A leucine sits in the middle of this site on the divalent-cation tolerance protein CutA from a Planctomycetales bacterium, a nonpolar side chain on a helical surface rich in acidic residues and glutamines. A 66-residue minibinder meets that surface with two helices of its own. All structures and binding effects described here are predicted by computation, and none has been measured in a laboratory.

Target sequence: MTEFIELTTTTASEQEARELAQLLVDQRLAACVHISGPIRSIYRWQGELCDAVEFHCSIKSLAAHAAQLMQLIRQAHSYDTPQIIVIPVTDCDPSYAQWWREQVAPDDSR

Starting binder sequence: GEEEFRNAFLARVITKLAKPGNEELIIGVIRAMVKSEEDFEAIAAAFKDEKAKETFKRLYEEVKAQ

This is the structural model for those sequences.
Amino acid sequence: MTEFIELTTTTASEQEARELAQLLVDQRLAACVHISGPIRSIYRWQGELCDAVEFHCSIKSLAAHAAQLMQLIRQAHSYDTPQIIVIPVTDCDPSYAQWWREQVAPDDSR
Amino acid sequence: GEEEFRNAFLARVITKLAKPGNEELIIGVIRAMVKSEEDFEAIAAAFKDEKAKETFKRLYEEVKAQ
């Protein structure tokens, strides 16, 4: 079981991606969210060929947070069926890993 | 502007979370994103669903009481 994950999703606008990213970082559910785009998404949905402009979110977090992240993102999303993919991170730079842990640790209110 | 978009976004998120079993998720959003009475009032004004608004208000009071 890997400690870290990258969770990816797409949004219809950059502003939605920014608000989602802020929501996750401020709750300490993500260490970092990379937003890229616009991207072009080509897919078939309910028999129709769709061609949309979207924004890609790469969310760095913990495997322990995956269920909470998926639930929150599904409910926060403007789409009824958002693409949500969890990718295990098998290794990363030790200094980066330490920073990552600090960002997603439970808030210390002492 | 950006503040209005943020308030509408948060109201929509909480509205979609306003289902049985999701109260802890809503509380997490409130703790992180609602830092003042001014934030609360602006977000509350952005709700379009009155039942979800009532849930938001109730859970906000629970967070304040902690």
């Amino acid at each position: 079981m890997t400690e870290f994950i990258e969770l990816t999703t797409t949004t219809a606008s950059e502003q939605e991606a920014r608000e989602l990213a802020q929501l996750l970082v401020d709750q300490r559910l993500a260490a970092c969210v990379h937003i890229s785009g616009p991207i072009r998404s080509i897919y078939r949905w309910q028999g129709e060929l769709c061609d949309a402009v979207e924004f890609h979110c790469s969310i760095k977090s913990l495997a322990a947070h995956a269920a909470q992240l998926m639930q929150l993102i599904r409910q926060a999303h403007s789409y009824d069926t958002p693409q949500i993919i969890v990718i295990p991170v098998t290794d990363c730079d030790p200094s980066y890993a330490q920073w990552w842990r600090e960002q997603v640790a439970p808030d210390d209110s002492r | 502007g950006e503040e209005e978009f943020r308030n509408a976004f948060l109201a929509r998120v909480i509205t979609k979370l306003a289902k049985p079993g999701n109260e802890e998720l809503i509380i997490g959003v409130i703790r992180a994103m609602v830092k003042s009475e001014e934030d609360f009032e602006a977000i509350a004004a952005a709700f379009k669903d009155e039942k979800a608004k009532e849930t938001f208000k109730r859970l906000y009071e629970e967070v304040k009481a902690q």

Each step makes one mutation in the binder, working from the best design so far.

## Step 1: R6H

Which binds the target more strongly, the R6H variant or the starting design? The variant is predicted to be stronger, and it is carried forward.

Arg6, in the binder's first helix, rests against the target's Glu19. Histidine keeps that contact and adds a hydrogen bond to the glutamate. Its compact ring may hold a donor in place better than arginine's long, flexible chain.

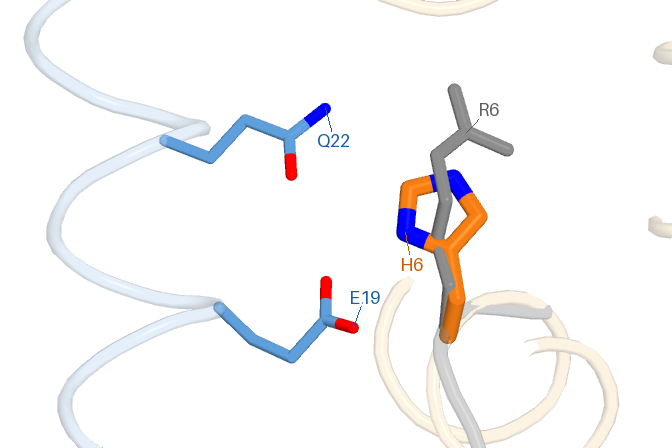
R6H is shown with the old side chain in gray, the new one in orange, and the target's Glu19 and Gln22 in blue. Only one of the repeated predictions is pictured each time, with dashes for its possible hydrogen bonds; some don't hold up in repeat predictions, and the text doesn't count them.

## Step 2: A32G

What verdict would you give A32G? Unfavourable: predicted binding goes down, so Ala32 stays.

In the binder's second helix, Ala32 lies against the target's Asp26 and Gln27, whereas glycine only grazes Asp26. Removing the methyl group probably costs both a snug contact and some helix stability.

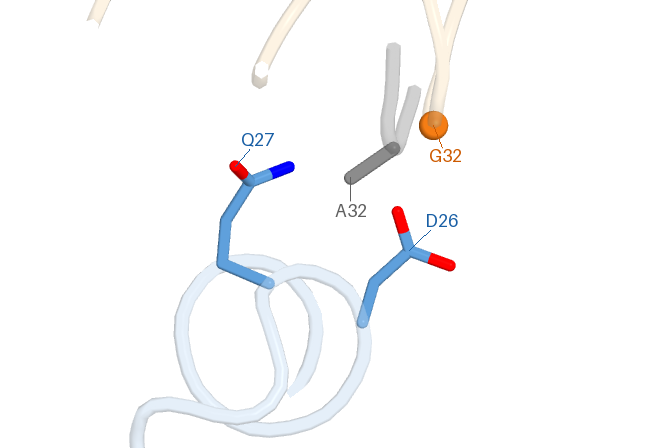
A32G is shown beside the target's Asp26 and Gln27.

## Step 3: H6N

True or false: H6N would outperform the best design so far? False. It is predicted to fall far short, and His6 remains.

The binder's His6 both touches and hydrogen-bonds to the target's Glu19. The asparagine variant has no reliable placement on the target, so its contacts cannot be read. Asparagine can also donate hydrogen bonds, which suggests that histidine's reach or ring shape matters too.

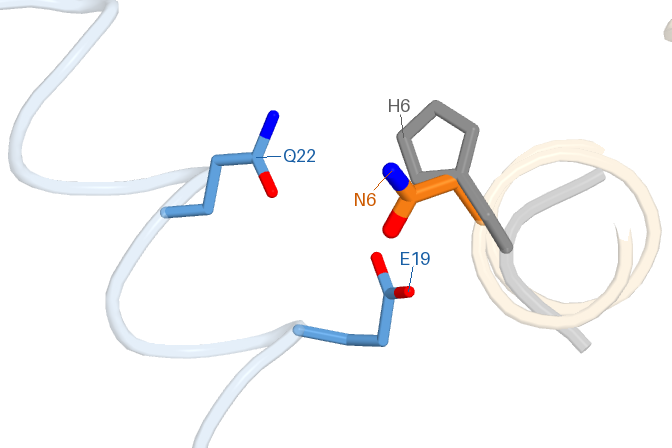
H6N is laid onto the earlier design's pose, near the target's Glu19 and Gln22.

## Step 4: L25M

Could L25M weaken the interaction? Unlikely. It is expected to strengthen it, and Met25 is kept.

Leu25, in the binder's second helix, touches the target's Gln68 and Gln71. Methionine keeps Gln71 and trades Gln68 for Leu72. The unbranched chain seems able to reach a nonpolar partner that suits it better than a glutamine.

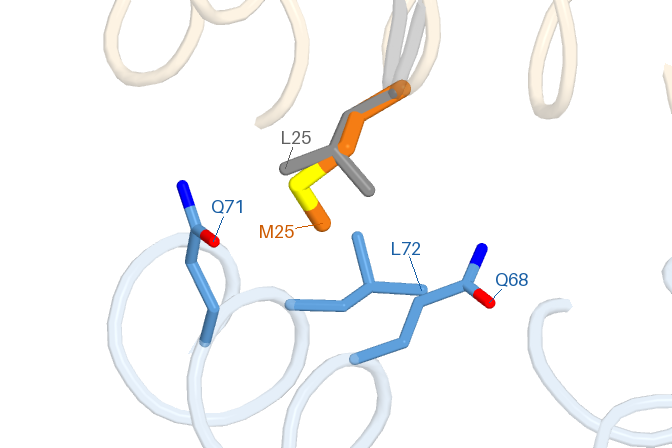
L25M is shown with the target's Gln68, Gln71 and Leu72.

## Step 5: K16L

What do you predict K16L does to target engagement? The computed engagement is much weaker, so Lys16 stays.

From the binder's first helix, Lys16 leans on the target's Gln75 and hydrogen-bonds to the backbone of its His77. With leucine, no convincing bound arrangement emerges. A shorter side chain with no donor may be a poor match for this polar edge of the site.

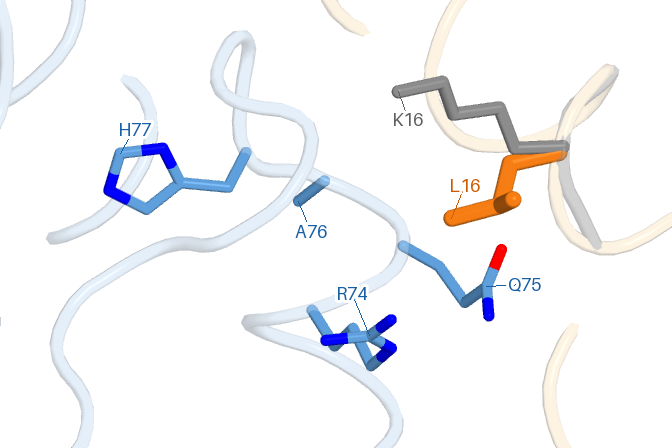
K16L is laid onto the earlier design's pose, near the target's Arg74, Gln75, Ala76 and His77.

## Step 6: F5Y

Is F5Y better, worse or the same for binding, compared with the best design so far? Better, by prediction, and Tyr5 is adopted.

Both rings, at this position in the binder's first helix, lie against the target's Gln15, Glu16 and Glu19, so the contacts do not explain the gain. Tyrosine's hydroxyl may simply be more at home in such polar surroundings.

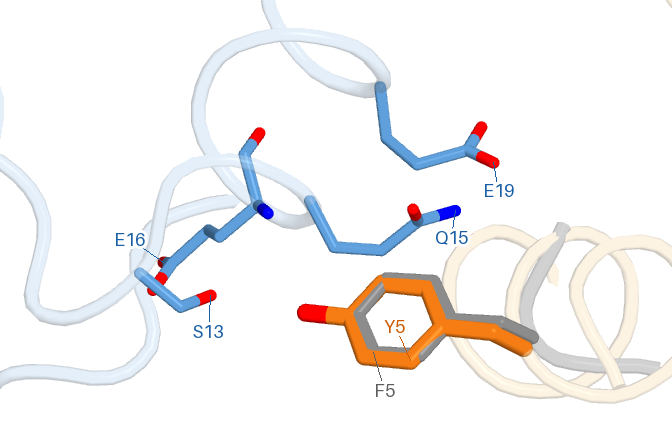
F5Y is shown with the target's Ser13, Gln15, Glu16 and Glu19.

## Step 7: F9R

Rank F9R against the best design so far: which binds more strongly? The existing design does, by a wide predicted margin, and it keeps Phe9.

Phe9, in the binder's first helix, sits against the target's Glu19 and Leu23. The arginine variant cannot be placed with confidence. Although pairing with the glutamate might look attractive, a flexible, charged chain probably covers the leucine poorly.

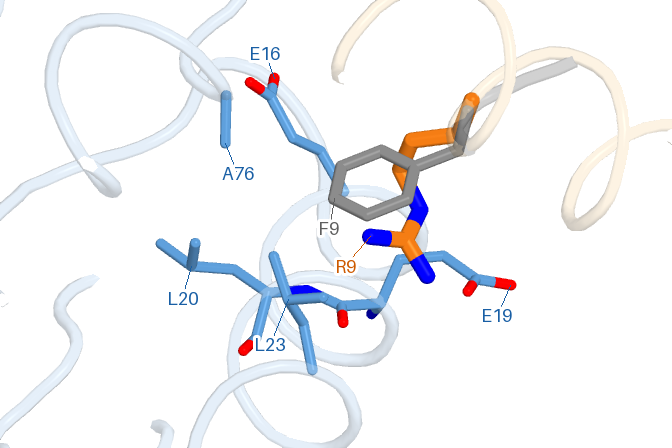
F9R is laid onto the earlier design's pose, among the target's Glu16, Glu19, Leu20, Leu23 and Ala76.

## Step 8: L17T

What is your verdict on L17T? Unfavourable: modelled binding drops, and the mutation is set aside.

Leu17, in the binder's first helix, rests on the target's Gln75, which threonine hardly reaches. Threonine is shorter and branches right next to the backbone, so it may fit both the contact and the helix less well.

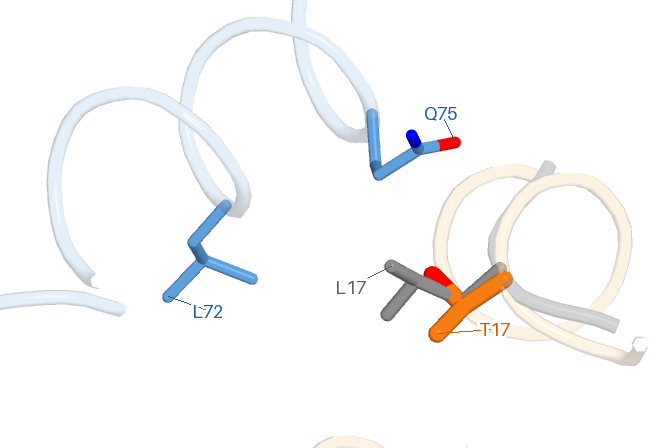
L17T is shown beside the target's Leu72 and Gln75.

## Step 9: L17V

True or false: L17V would bind better than the best design so far? False. It is predicted to bind far worse, so Leu17 remains.

Valine touches the target's Gln75 as leucine does, and the contacts leave the large loss unexplained. Being nonpolar is evidently not enough. Valine shares threonine's branching at the beta carbon, which helices tend to disfavor, though that does not say why it fares worse.

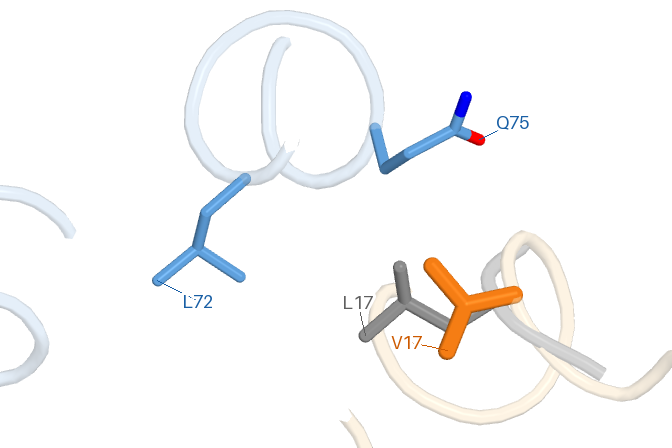
L17V is shown beside the target's Leu72 and Gln75.

## Step 10: F9V

Could F9V weaken the interaction? Yes, it is predicted to weaken it greatly, and Phe9 is retained.

Valine replaces the binder ring that spans the target's Glu19 and Leu23, and no dependable model of the complex results. It is nonpolar like phenylalanine, but probably too small to fill the same space.

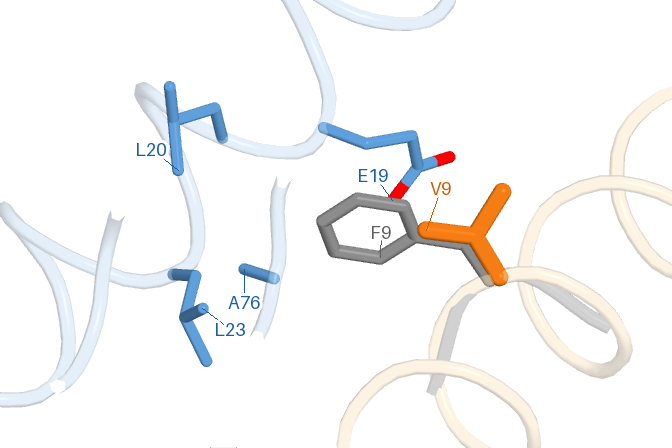
F9V is laid onto the earlier design's pose, near the target's Glu19, Leu20, Leu23 and Ala76.

## Step 11: V13L

What consequence would you expect from V13L? Stronger engagement is predicted, and Leu13 is carried forward.

Val13, in the binder's first helix, touches only the target's Ala76. Leucine reaches Leu23, Leu72 and Gln75 as well, bridging two target helices. Elsewhere, the binder's Phe9 gains contact with the target's Leu20, while the binder's Arg12 loses its hydrogen bond to the backbone of target Ala76. Fuller nonpolar packing appears to outweigh that loss.

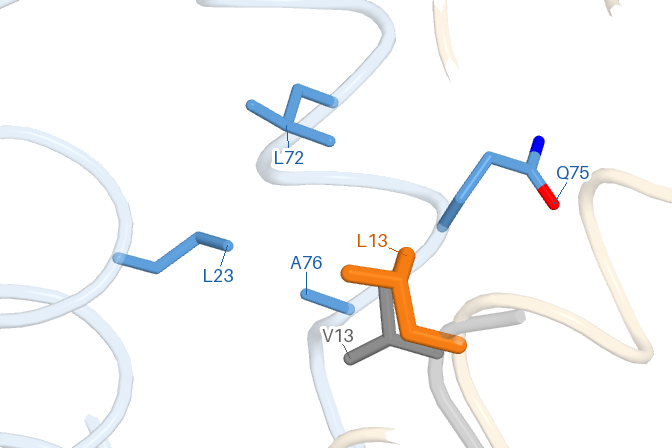
V13L is shown with the target's Leu23, Leu72, Gln75 and Ala76.

## Step 12: L17T

With Leu13 now in the binder, is L17T better, worse or the same as the best design so far? Worse, in predicted binding, so Leu17 stays.

This time threonine keeps leucine's contact with the target's Gln75, and the binder's Lys16 gains a hydrogen bond to that residue's backbone. However, the target's Gln71 loses both its hydrogen bond with binder Asn22 and its contact with binder Met25. The cost may come from a shift that loosens the binder's second helix.

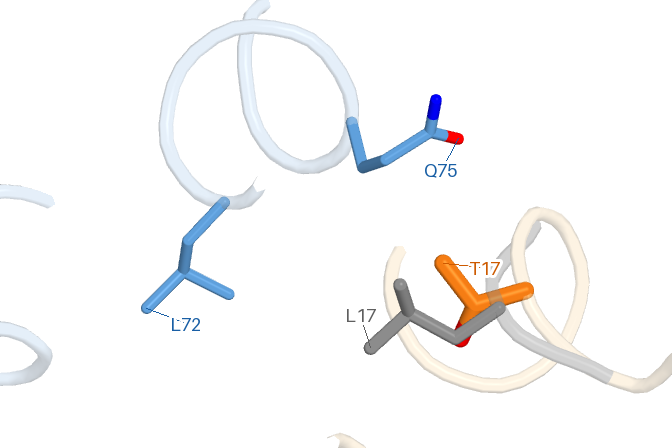
L17T is shown with the target's Leu72 and Gln75.

## Step 13: A32S

Which binds more strongly, A32S or the best design so far? The prediction favors the existing design, and Ala32 remains.

Serine meets the target's Asp26 and Gln27 just as alanine does, so the contacts offer no explanation. Both serine and glycine favor helices less than alanine, which could account for the two results at this position.

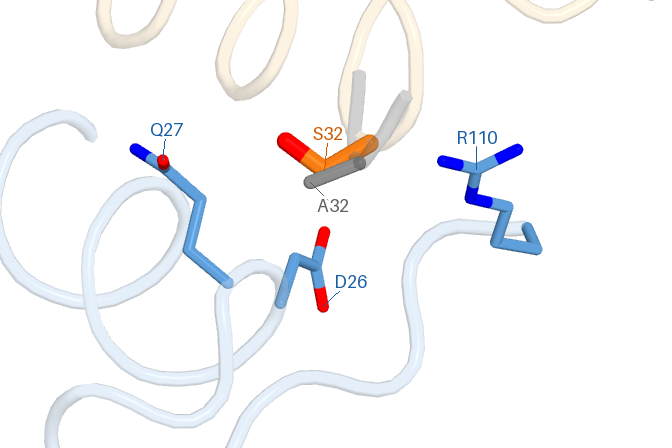
A32S is shown with the target's Asp26, Gln27 and Arg110.

## Step 14: P20D

How would you judge P20D? Neutral: predicted binding is about level, and the mutation is not kept.

Pro20 lies in a binder loop and makes no lasting contact with the target. Aspartate adds a hydrogen bond to the target's Gln75. A bond at the rim may earn little because water can satisfy both partners about as well.

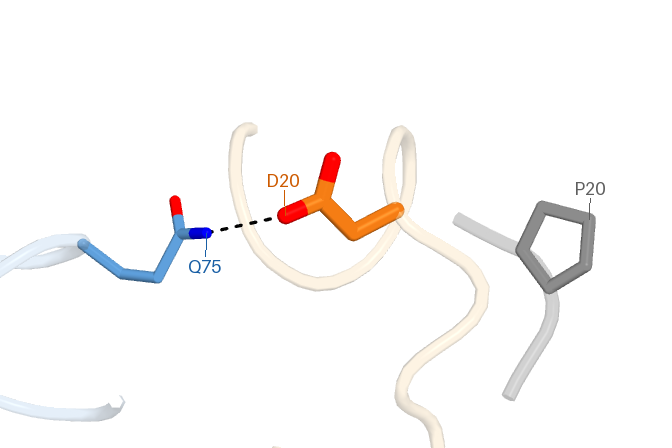
P20D is shown near the target's Gln75, with the old binder laid onto the new pose.

## Step 15: M25Y

True or false: M25Y would outperform the best design so far? False. The two roughly tie in predicted binding, and Met25 stays.

Tyrosine keeps methionine's contacts with the target's Gln71 and Leu72 and adds Gln68, but the binder's Leu13 loses touch with target Leu72. The larger ring may gain about as much as it costs its neighbor.

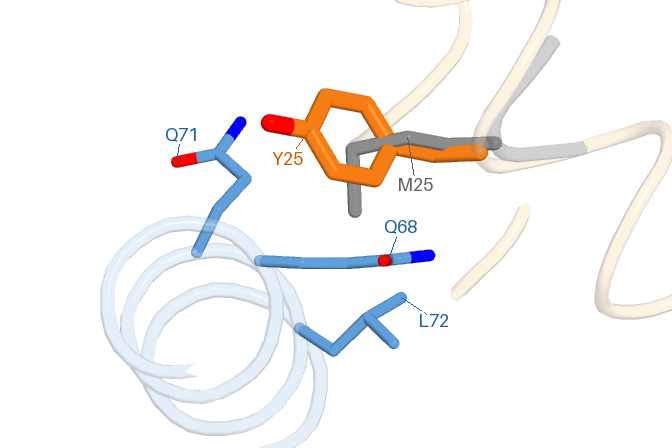
M25Y is shown with the target's Gln68, Gln71 and Leu72.

## Step 16: F9T

Might F9T weaken the interaction? Yes, the predicted loss is large, and Phe9 is kept.

The binder's Phe9 by now contacts the target's Glu19, Leu20, Leu23 and Ala76. With threonine, the binder's position on the target becomes uncertain. Together with arginine and valine, this suggests that the patch needs a large nonpolar side chain to cover it.

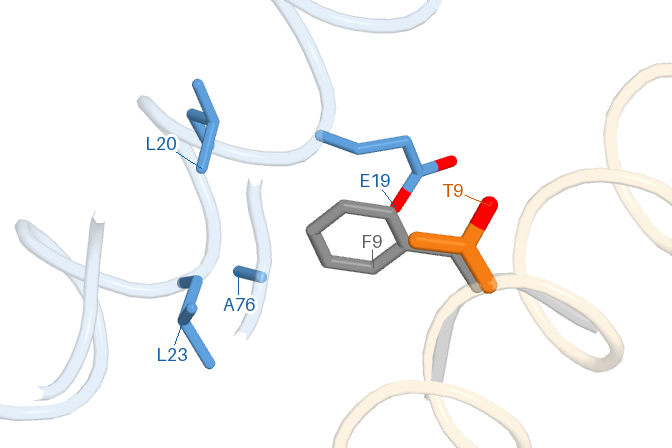
F9T is laid onto the earlier design's pose, near the target's Glu19, Leu20, Leu23 and Ala76.

## Step 17: L13Y

What would L13Y do to target engagement? It is expected to make it much weaker, so Leu13 remains.

Tyrosine touches the same target residues as leucine: Leu23, Leu72, Gln75 and Ala76. Around it, though, binder Phe9 parts from target Ala76, binder Lys16 no longer rests on target Gln75, and binder Asn22 loses its hydrogen bond to target Gln71. The bulky ring probably props the two surfaces apart.

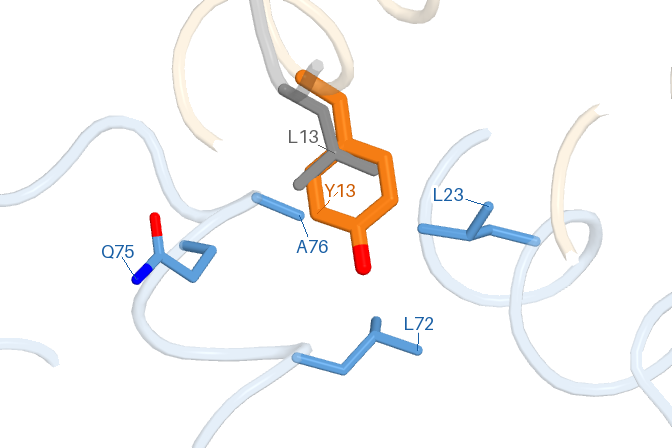
L13Y is shown with the target's Leu23, Leu72, Gln75 and Ala76.

## The final design and what the target wants

The best design overall comes from step 11 and carries R6H, L25M, F5Y and V13L. It is predicted to bind far better than the starting design, and its interface is modelled with confidence.

Final binder sequence: GEEEYHNAFLARLITKLAKPGNEEMIIGVIRAMVKSEEDFEAIAAAFKDEKAKETFKRLYEEVKAQ

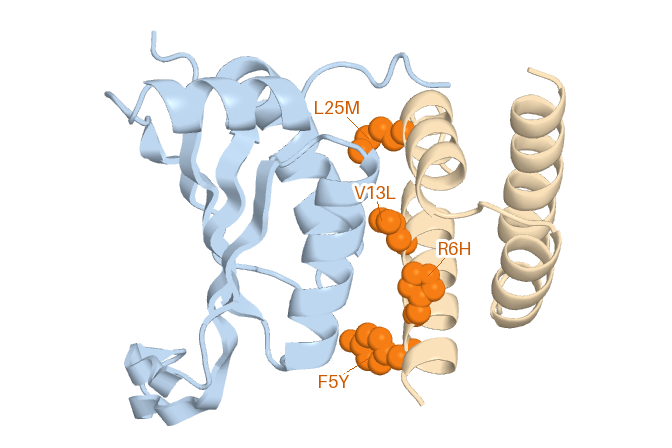
The final complex is shown with the target in pale blue, the binder in pale orange, and the side chains that differ from the start as orange spheres.

The predictions favor a closely fitted nonpolar core over the target's Leu20, Leu23, Leu72 and Ala76. In the binder, that means phenylalanine's large ring at position 9 and leucine at 13, where valine seems too short and tyrosine too bulky. Position 25 does best with a side chain that reaches target Leu72, as methionine and tyrosine both do. The binder's Val29 and Met33 also cover target Leu23, though neither is varied here.

Around that core, the predictions favor binder Tyr5 and His6 against the target's Glu19, binder Lys16 and Leu17 against its Gln75, and binder Ala32 against its Asp26 and Gln27. The final model also has a salt bridge from binder Glu2 to target Arg18, a hydrogen bond from binder Asn22 to target Gln71, and a possible repulsion between binder Arg31 and target Arg110, none of them tested directly.

The binder changes to avoid, by these predictions, are a small or charged residue at 9, asparagine at 6, tyrosine at 13, leucine at 16, valine or threonine at 17, and glycine or serine at 32. An added contact alone does not ensure a predicted gain, so each side chain is best judged together with its effect on its neighbors.